# Fitting a nanobody to a germin-like protein

The starting design is a 112-residue nanobody that sits against a germin-like protein, using its framework as well as its three CDR loops.

Target sequence: MGIAQLGVPNIFGTRIGVADVFNMPGLNTQGVSMARVDFDRDGLDPPYTHPRATEIIFVKEGALVAGFITTDNVFVNKLITKGEVFVFPRGLIHFQFNIGRGNATIIVAFNSQNPGVQLIAISMFASRPQILEEVVAR

Starting nanobody: EVQLVESGGGLVQAGGSLRLSCVASGITLDKNLNAWYRQPPGNERDWVATIILEYPAYADSVKGRFTVSRDNAKNTLYLQMNSLEPEDTATYYCWDSKSKIWGQGTLVTVSS

Residues are numbered sequentially along each chain, not by an antibody scheme. All structures and effects on binding described here are computed rather than measured.

The binder's Leu33, Ile52 and Trp95 cover a hydrophobic patch formed by target Leu44, Pro47, Phe95 and Phe97, while binder Tyr55 lies against target Ile69 and Phe75. In the binder's framework, Glu44 and Asp46 form salt bridges with target Arg101, and Tyr37 hydrogen-bonds to target Asp42. Each variant is compared with its parent, the best design up to that point.

## The target strands around Phe75

Is binding preserved in the K31I/A57N variant? No, predicted binding is greatly reduced. In the parent, binder Lys31 rests on target Ile122, and binder Ala57 grazes target Val65, Phe75 and Asn77. The variant has no reliably modelled pose, so contacts cannot explain the loss or assign it to either mutation.

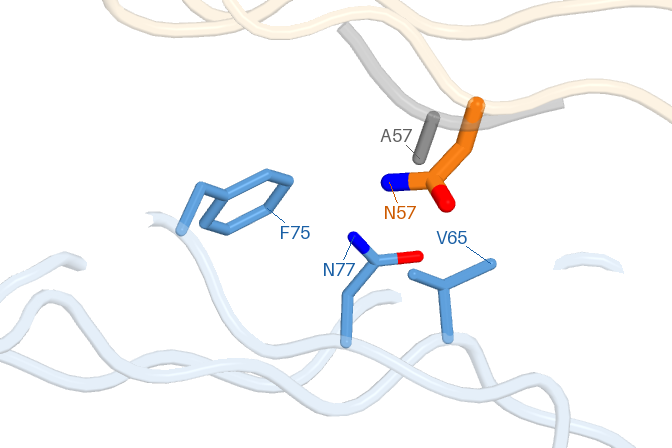
A57N beside target Val65, Phe75 and Asn77, with the old side chain gray, the new one orange and target residues blue. The close-ups each come from a single predicted structure, whose polar contacts are dashed; the text goes by what most predictions agree on, which may be fewer bonds.

Should K31N/Y55F be avoided? Not necessarily: it is predicted to be neutral, and the parent stays. Binder Phe55 keeps tyrosine's contacts with target Ile69 and Phe75, suggesting that the hydroxyl is dispensable. Binder residue 31 moves from target Ile122 to Met124, and binder Leu53 also leaves Ile122.

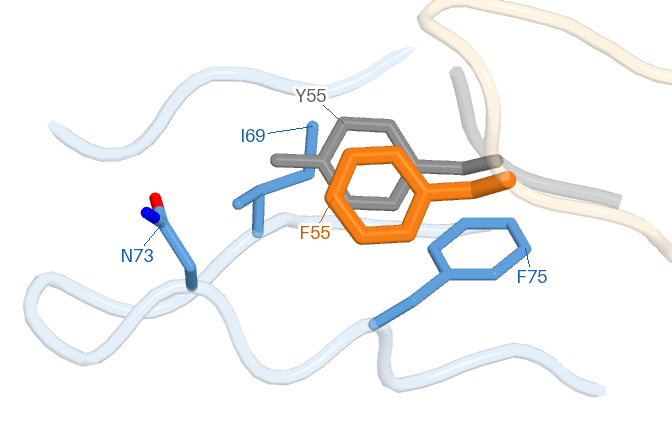
Y55F with target Ile69, Asn73 and Phe75.

Does L53Y/P56I bring stronger binding than the parent's? No, modelled binding weakens. Binder residue 53 trades target Ile122 for Ala121, while binder Ile56, like the proline, only brushes target Phe75 and Asn77. The pose shifts, perhaps to accommodate the tyrosine ring. Binder Trp47 now meets target Val65 and binder Thr50 meets target Phe97, but these gains do not compensate.

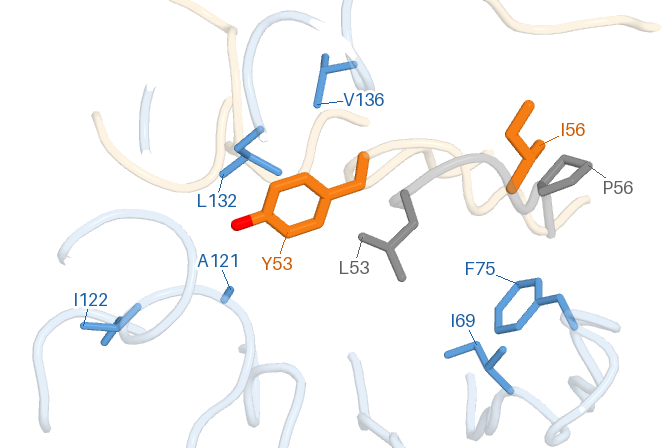
L53Y/P56I with target residues including Ile69, Phe75, Ala121 and Ile122.

## The Phe12 and Met124 loops and the neighboring strands

Should the P56G/K98I variant bind worse than the parent? No, it is expected to bind better, and it becomes the new parent. Binder Lys98 has no steady partner, whereas Ile98 nestles against target Phe12, Met124 and Phe125. Binder Gly56 remains marginal to the interface, and binder Leu53 loses target Ile122. Placing a nonpolar side chain among those hydrophobic loop residues plausibly helps, although glycine's backbone freedom could contribute too.

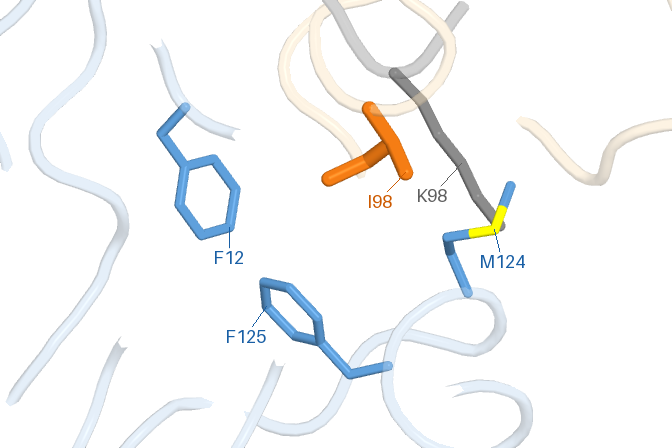
K98I with target Phe12, Met124 and Phe125.

Is binding impaired by T50W/L53I/Y55L? Yes, severely, according to the prediction. In the parent, binder Thr50 touches target Phe97, binder Leu53 skims target Ile69, Ile93 and Ile120, and binder Tyr55 covers target Ile69 and Phe75. No dependable pose emerges for the variant, so crowding by the large Trp50 is only one possible cause.

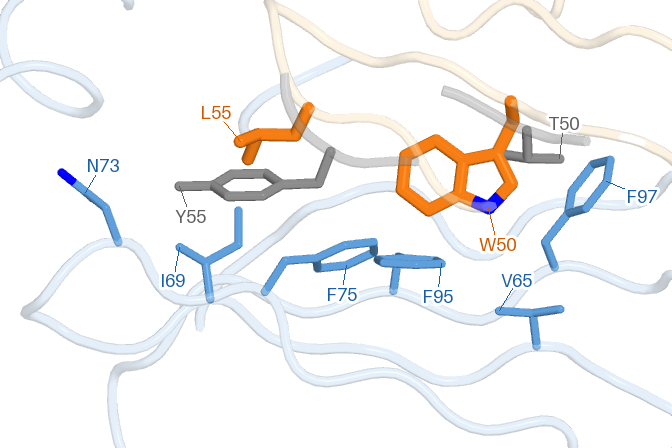
T50W/Y55L with target Val65, Ile69, Asn73, Phe75, Phe95 and Phe97.

Is binding preserved with T50Y/A57V? No, it is predicted to fall sharply. Both mutations add bulk to the binder, one against target Phe97 and the other near target Val65, Phe75 and Asn77. The complex is again too uncertain to show new contacts, but the repeated result hints that an aromatic ring fits poorly at binder position 50.

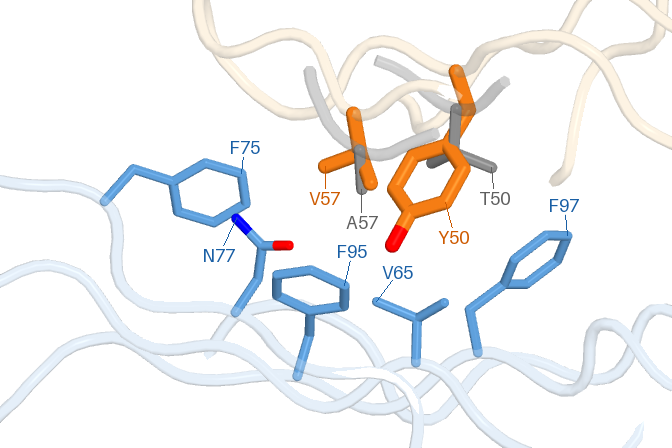
T50Y/A57V with target Val65, Phe75, Asn77, Phe95 and Phe97.

Should I27M/S97T/I98Y be avoided? Yes, computed binding drops. Binder Tyr98 keeps target Met124 but loses the isoleucine's contacts with Phe12 and Phe125, which may account for the decline. Binder Thr97 settles onto target Leu44 and binder Trp102 reaches target Asp42, without making up the difference. Binder residue 27 has no steady contact before or after.

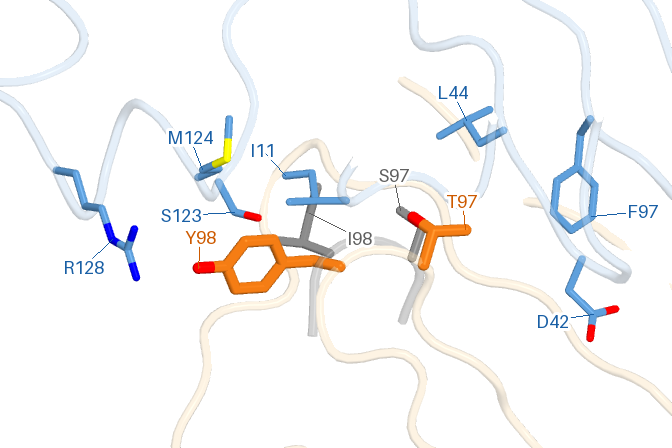
S97T/I98Y with target residues including Ile11, Asp42, Leu44 and Met124.

Does K31R/Y55H/I98T bring stronger binding? No, predicted binding roughly matches that of the parent, which is kept. Binder Thr98 gives up the hydrophobic loop contacts and merely grazes target Ile122 and Ser123. However, binder His55 retains target Ile69 and Phe75 while adding a hydrogen bond to Asn73, and binder Arg31 reaches target Ile122. Together with extra packing by binder Leu33 and Ile52, these gains may offset the loss.

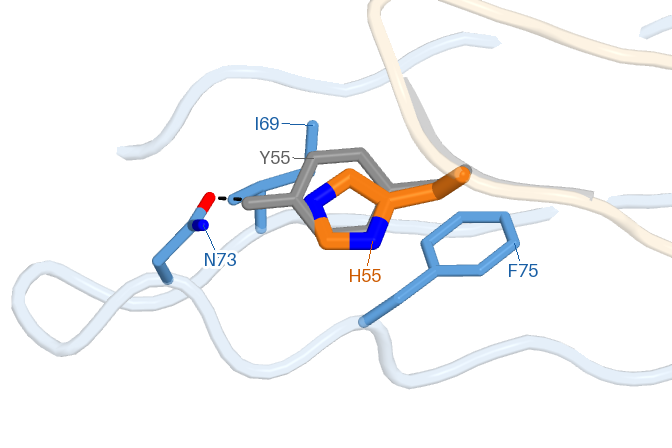
Y55H with target Ile69, Asn73 and Phe75.

## The patch around target Phe95 and Phe97

Should the T28S/T50I variant bind worse than the parent? No, it is predicted to bind better, and both mutations carry forward. Binder Ile50 spans target Phe95 and Phe97, where threonine reaches only Phe97. Binder Ser28 makes just a glancing contact with target Ser123. Isoleucine is branched like threonine but wholly nonpolar, which probably suits these rings, though its effect is not isolated.

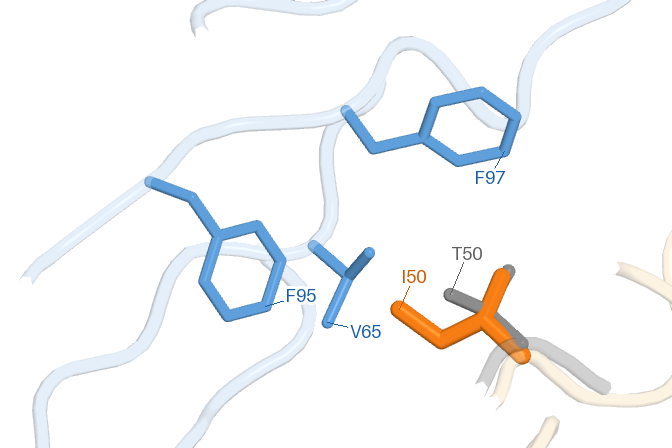
T50I with target Val65, Phe95 and Phe97.

Is binding impaired by L33F/S97L? No, modelled binding is about the same, and the parent stands. Binder Phe33 keeps target Leu44 and exchanges Phe97 for Phe12, Pro47 and Ile122. Binder Leu97 presses on target Phe12 and Leu44, where serine only brushes Leu44. Meanwhile, binder Ile50 loses target Phe95 and binder Ile52 loses target Pro47, so despite some added framework contacts, gains and losses appear to cancel.

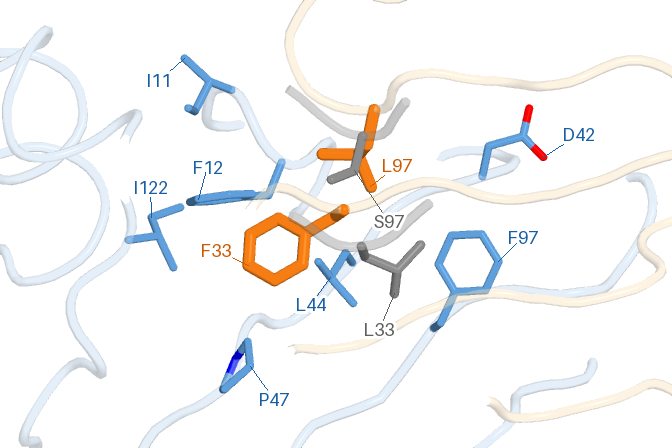
L33F/S97L with target residues including Phe12, Leu44, Pro47, Phe97 and Ile122.

Is binding preserved in the L33F/I52W/S97L variant? It is predicted to be preserved and improved, making this the new parent. Binder Trp52 keeps the isoleucine's contacts with target Pro47 and Phe95 and extends to Ile69, Ile93, Ile120 and Ile122. Binder Phe33 lies on target Leu44, Pro47, Phe95 and Ile122, and binder Leu97 again meets target Phe12 and Leu44, while binder Ile50 and Ala57 lose some packing.

Only I52W separates this variant from the previous one, so tryptophan makes the difference in this background. Its broad indole ring seems to bridge hydrophobic residues that isoleucine cannot reach.

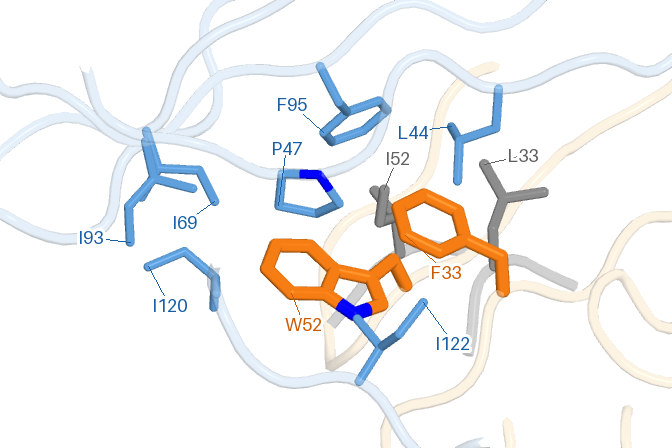
L33F/I52W with target Leu44, Pro47, Ile69, Ile93, Phe95, Ile120 and Ile122.

Should F33L/I50T/W52V be avoided? Yes, predicted binding drops steeply. All three side chains shrink: binder Leu33 keeps only target Leu44, binder Thr50 scarcely reaches target Phe97, and binder Val52 keeps only target Phe95. The likely cause is their combined retreat from the hydrophobic patch.

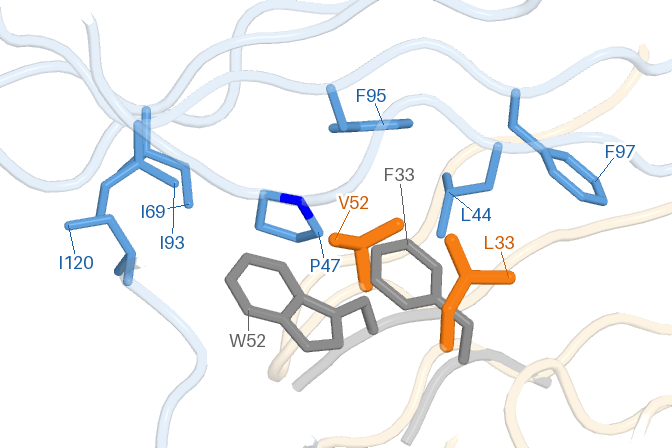
F33L/W52V with target residues including Leu44, Pro47, Ile69, Ile93 and Phe95.

Does I50T/W52I/A57V bring stronger binding than the parent's? No, computed binding is far weaker. Binder Ile52 holds only target Phe95, binder Thr50 nearly lets go of target Phe97, and the binder's Phe33, Trp47 and Trp95 also lose packing. Binder Val57 adds target Phe75 to alanine's contact with Val65, and CDR3 gains some packing, but apparently too little to replace what is lost.

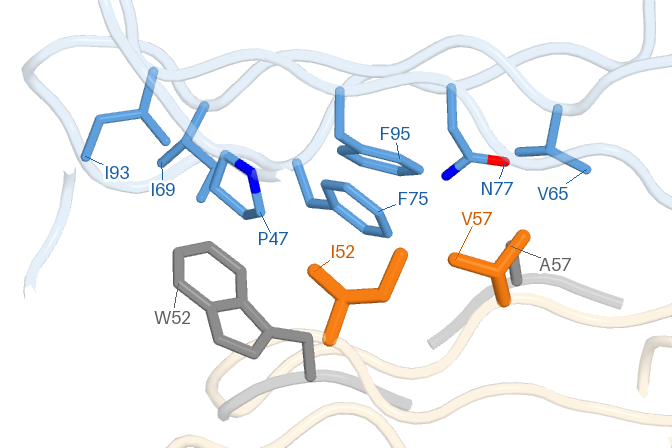
W52I/A57V with target residues including Pro47, Val65, Ile69, Phe75 and Phe95.

## Target Ser123 and the strand surface

Should the D30E/I50Y variant bind worse than the parent? Yes, it is expected to bind far worse. Binder Glu30 loses the backbone hydrogen bond that links Asp30 to target Ser123. Binder Tyr50 reaches target Val65 and Phe95 as well as Phe97, yet binder Trp52 comes away from target Ile69, Ile93 and Ile120. The larger ring may win its own contacts by prying the tryptophan off the surface.

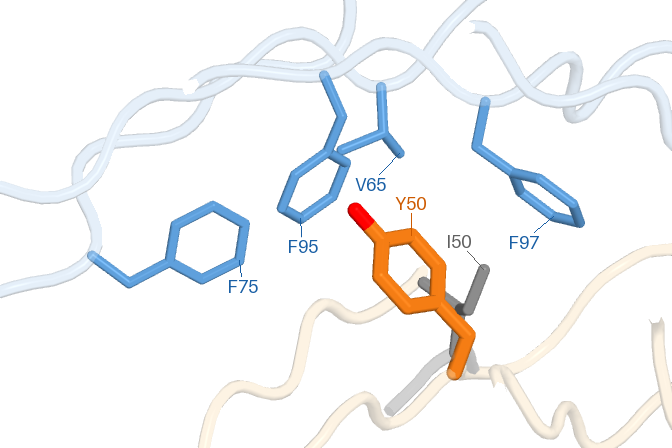
I50Y with target Val65, Phe75, Phe95 and Phe97.

Is binding impaired by D30E/Y55W? No, predicted binding is essentially unchanged, and the parent is retained. Binder Trp55 keeps target Ile69 and Phe75 and adds Asn73, with no evident benefit. Here binder Glu30 preserves the backbone hydrogen bond to target Ser123, which points to Tyr50 as the likelier problem in the previous variant.

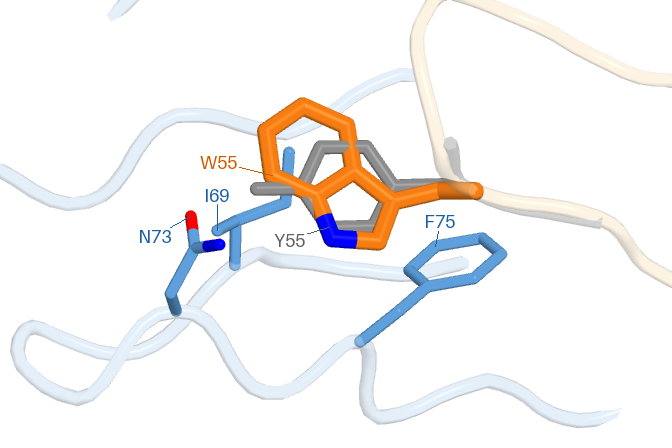
Y55W with target Ile69, Asn73 and Phe75.

## The whole interface

The best design is the L33F/I52W/S97L variant, which differs from the start by T28S/L33F/T50I/I52W/P56G/S97L/K98I. It is predicted to bind far better than the starting nanobody, and its interface is modelled with confidence.

Final nanobody: EVQLVESGGGLVQAGGSLRLSCVASGISLDKNFNAWYRQPPGNERDWVAIIWLEYGAYADSVKGRFTVSRDNAKNTLYLQMNSLEPEDTATYYCWDLISKIWGQGTLVTVSS

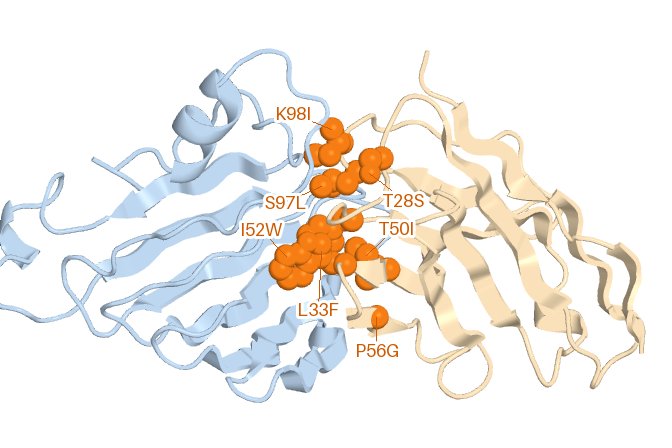
The whole final complex, with the target pale blue, the binder pale orange and side chains that differ from the start as orange spheres.

The predictions favor a binder that covers this target's hydrophobic surface with side chains of well-matched size. Tryptophan at binder position 52 has the clearest support, reaching from target Pro47 and Phe95 to the surrounding isoleucines. It is accompanied by a medium-sized, nonpolar Ile50 on target Phe97, and by binder Phe33 and Leu97 around target Leu44, a pair that is neutral without the tryptophan. Aliphatic Ile98 appears to suit the target's Met124 loop, while binder position 55 accepts several aromatic rings against target Ile69 and Phe75.

Around this core, the favored design keeps polar links from binder Asp30 and Lys31 to target Ser123, binder Tyr37 to target Asp42, binder Asp46 to target Arg101 and binder Lys100 to the backbone of target Ile11. It also keeps the packing of binder Trp47 and Trp95, though neither is tested by mutation. The predictions argue against bulky aromatics at binder position 50, and against shrinking positions 50 and 52 together.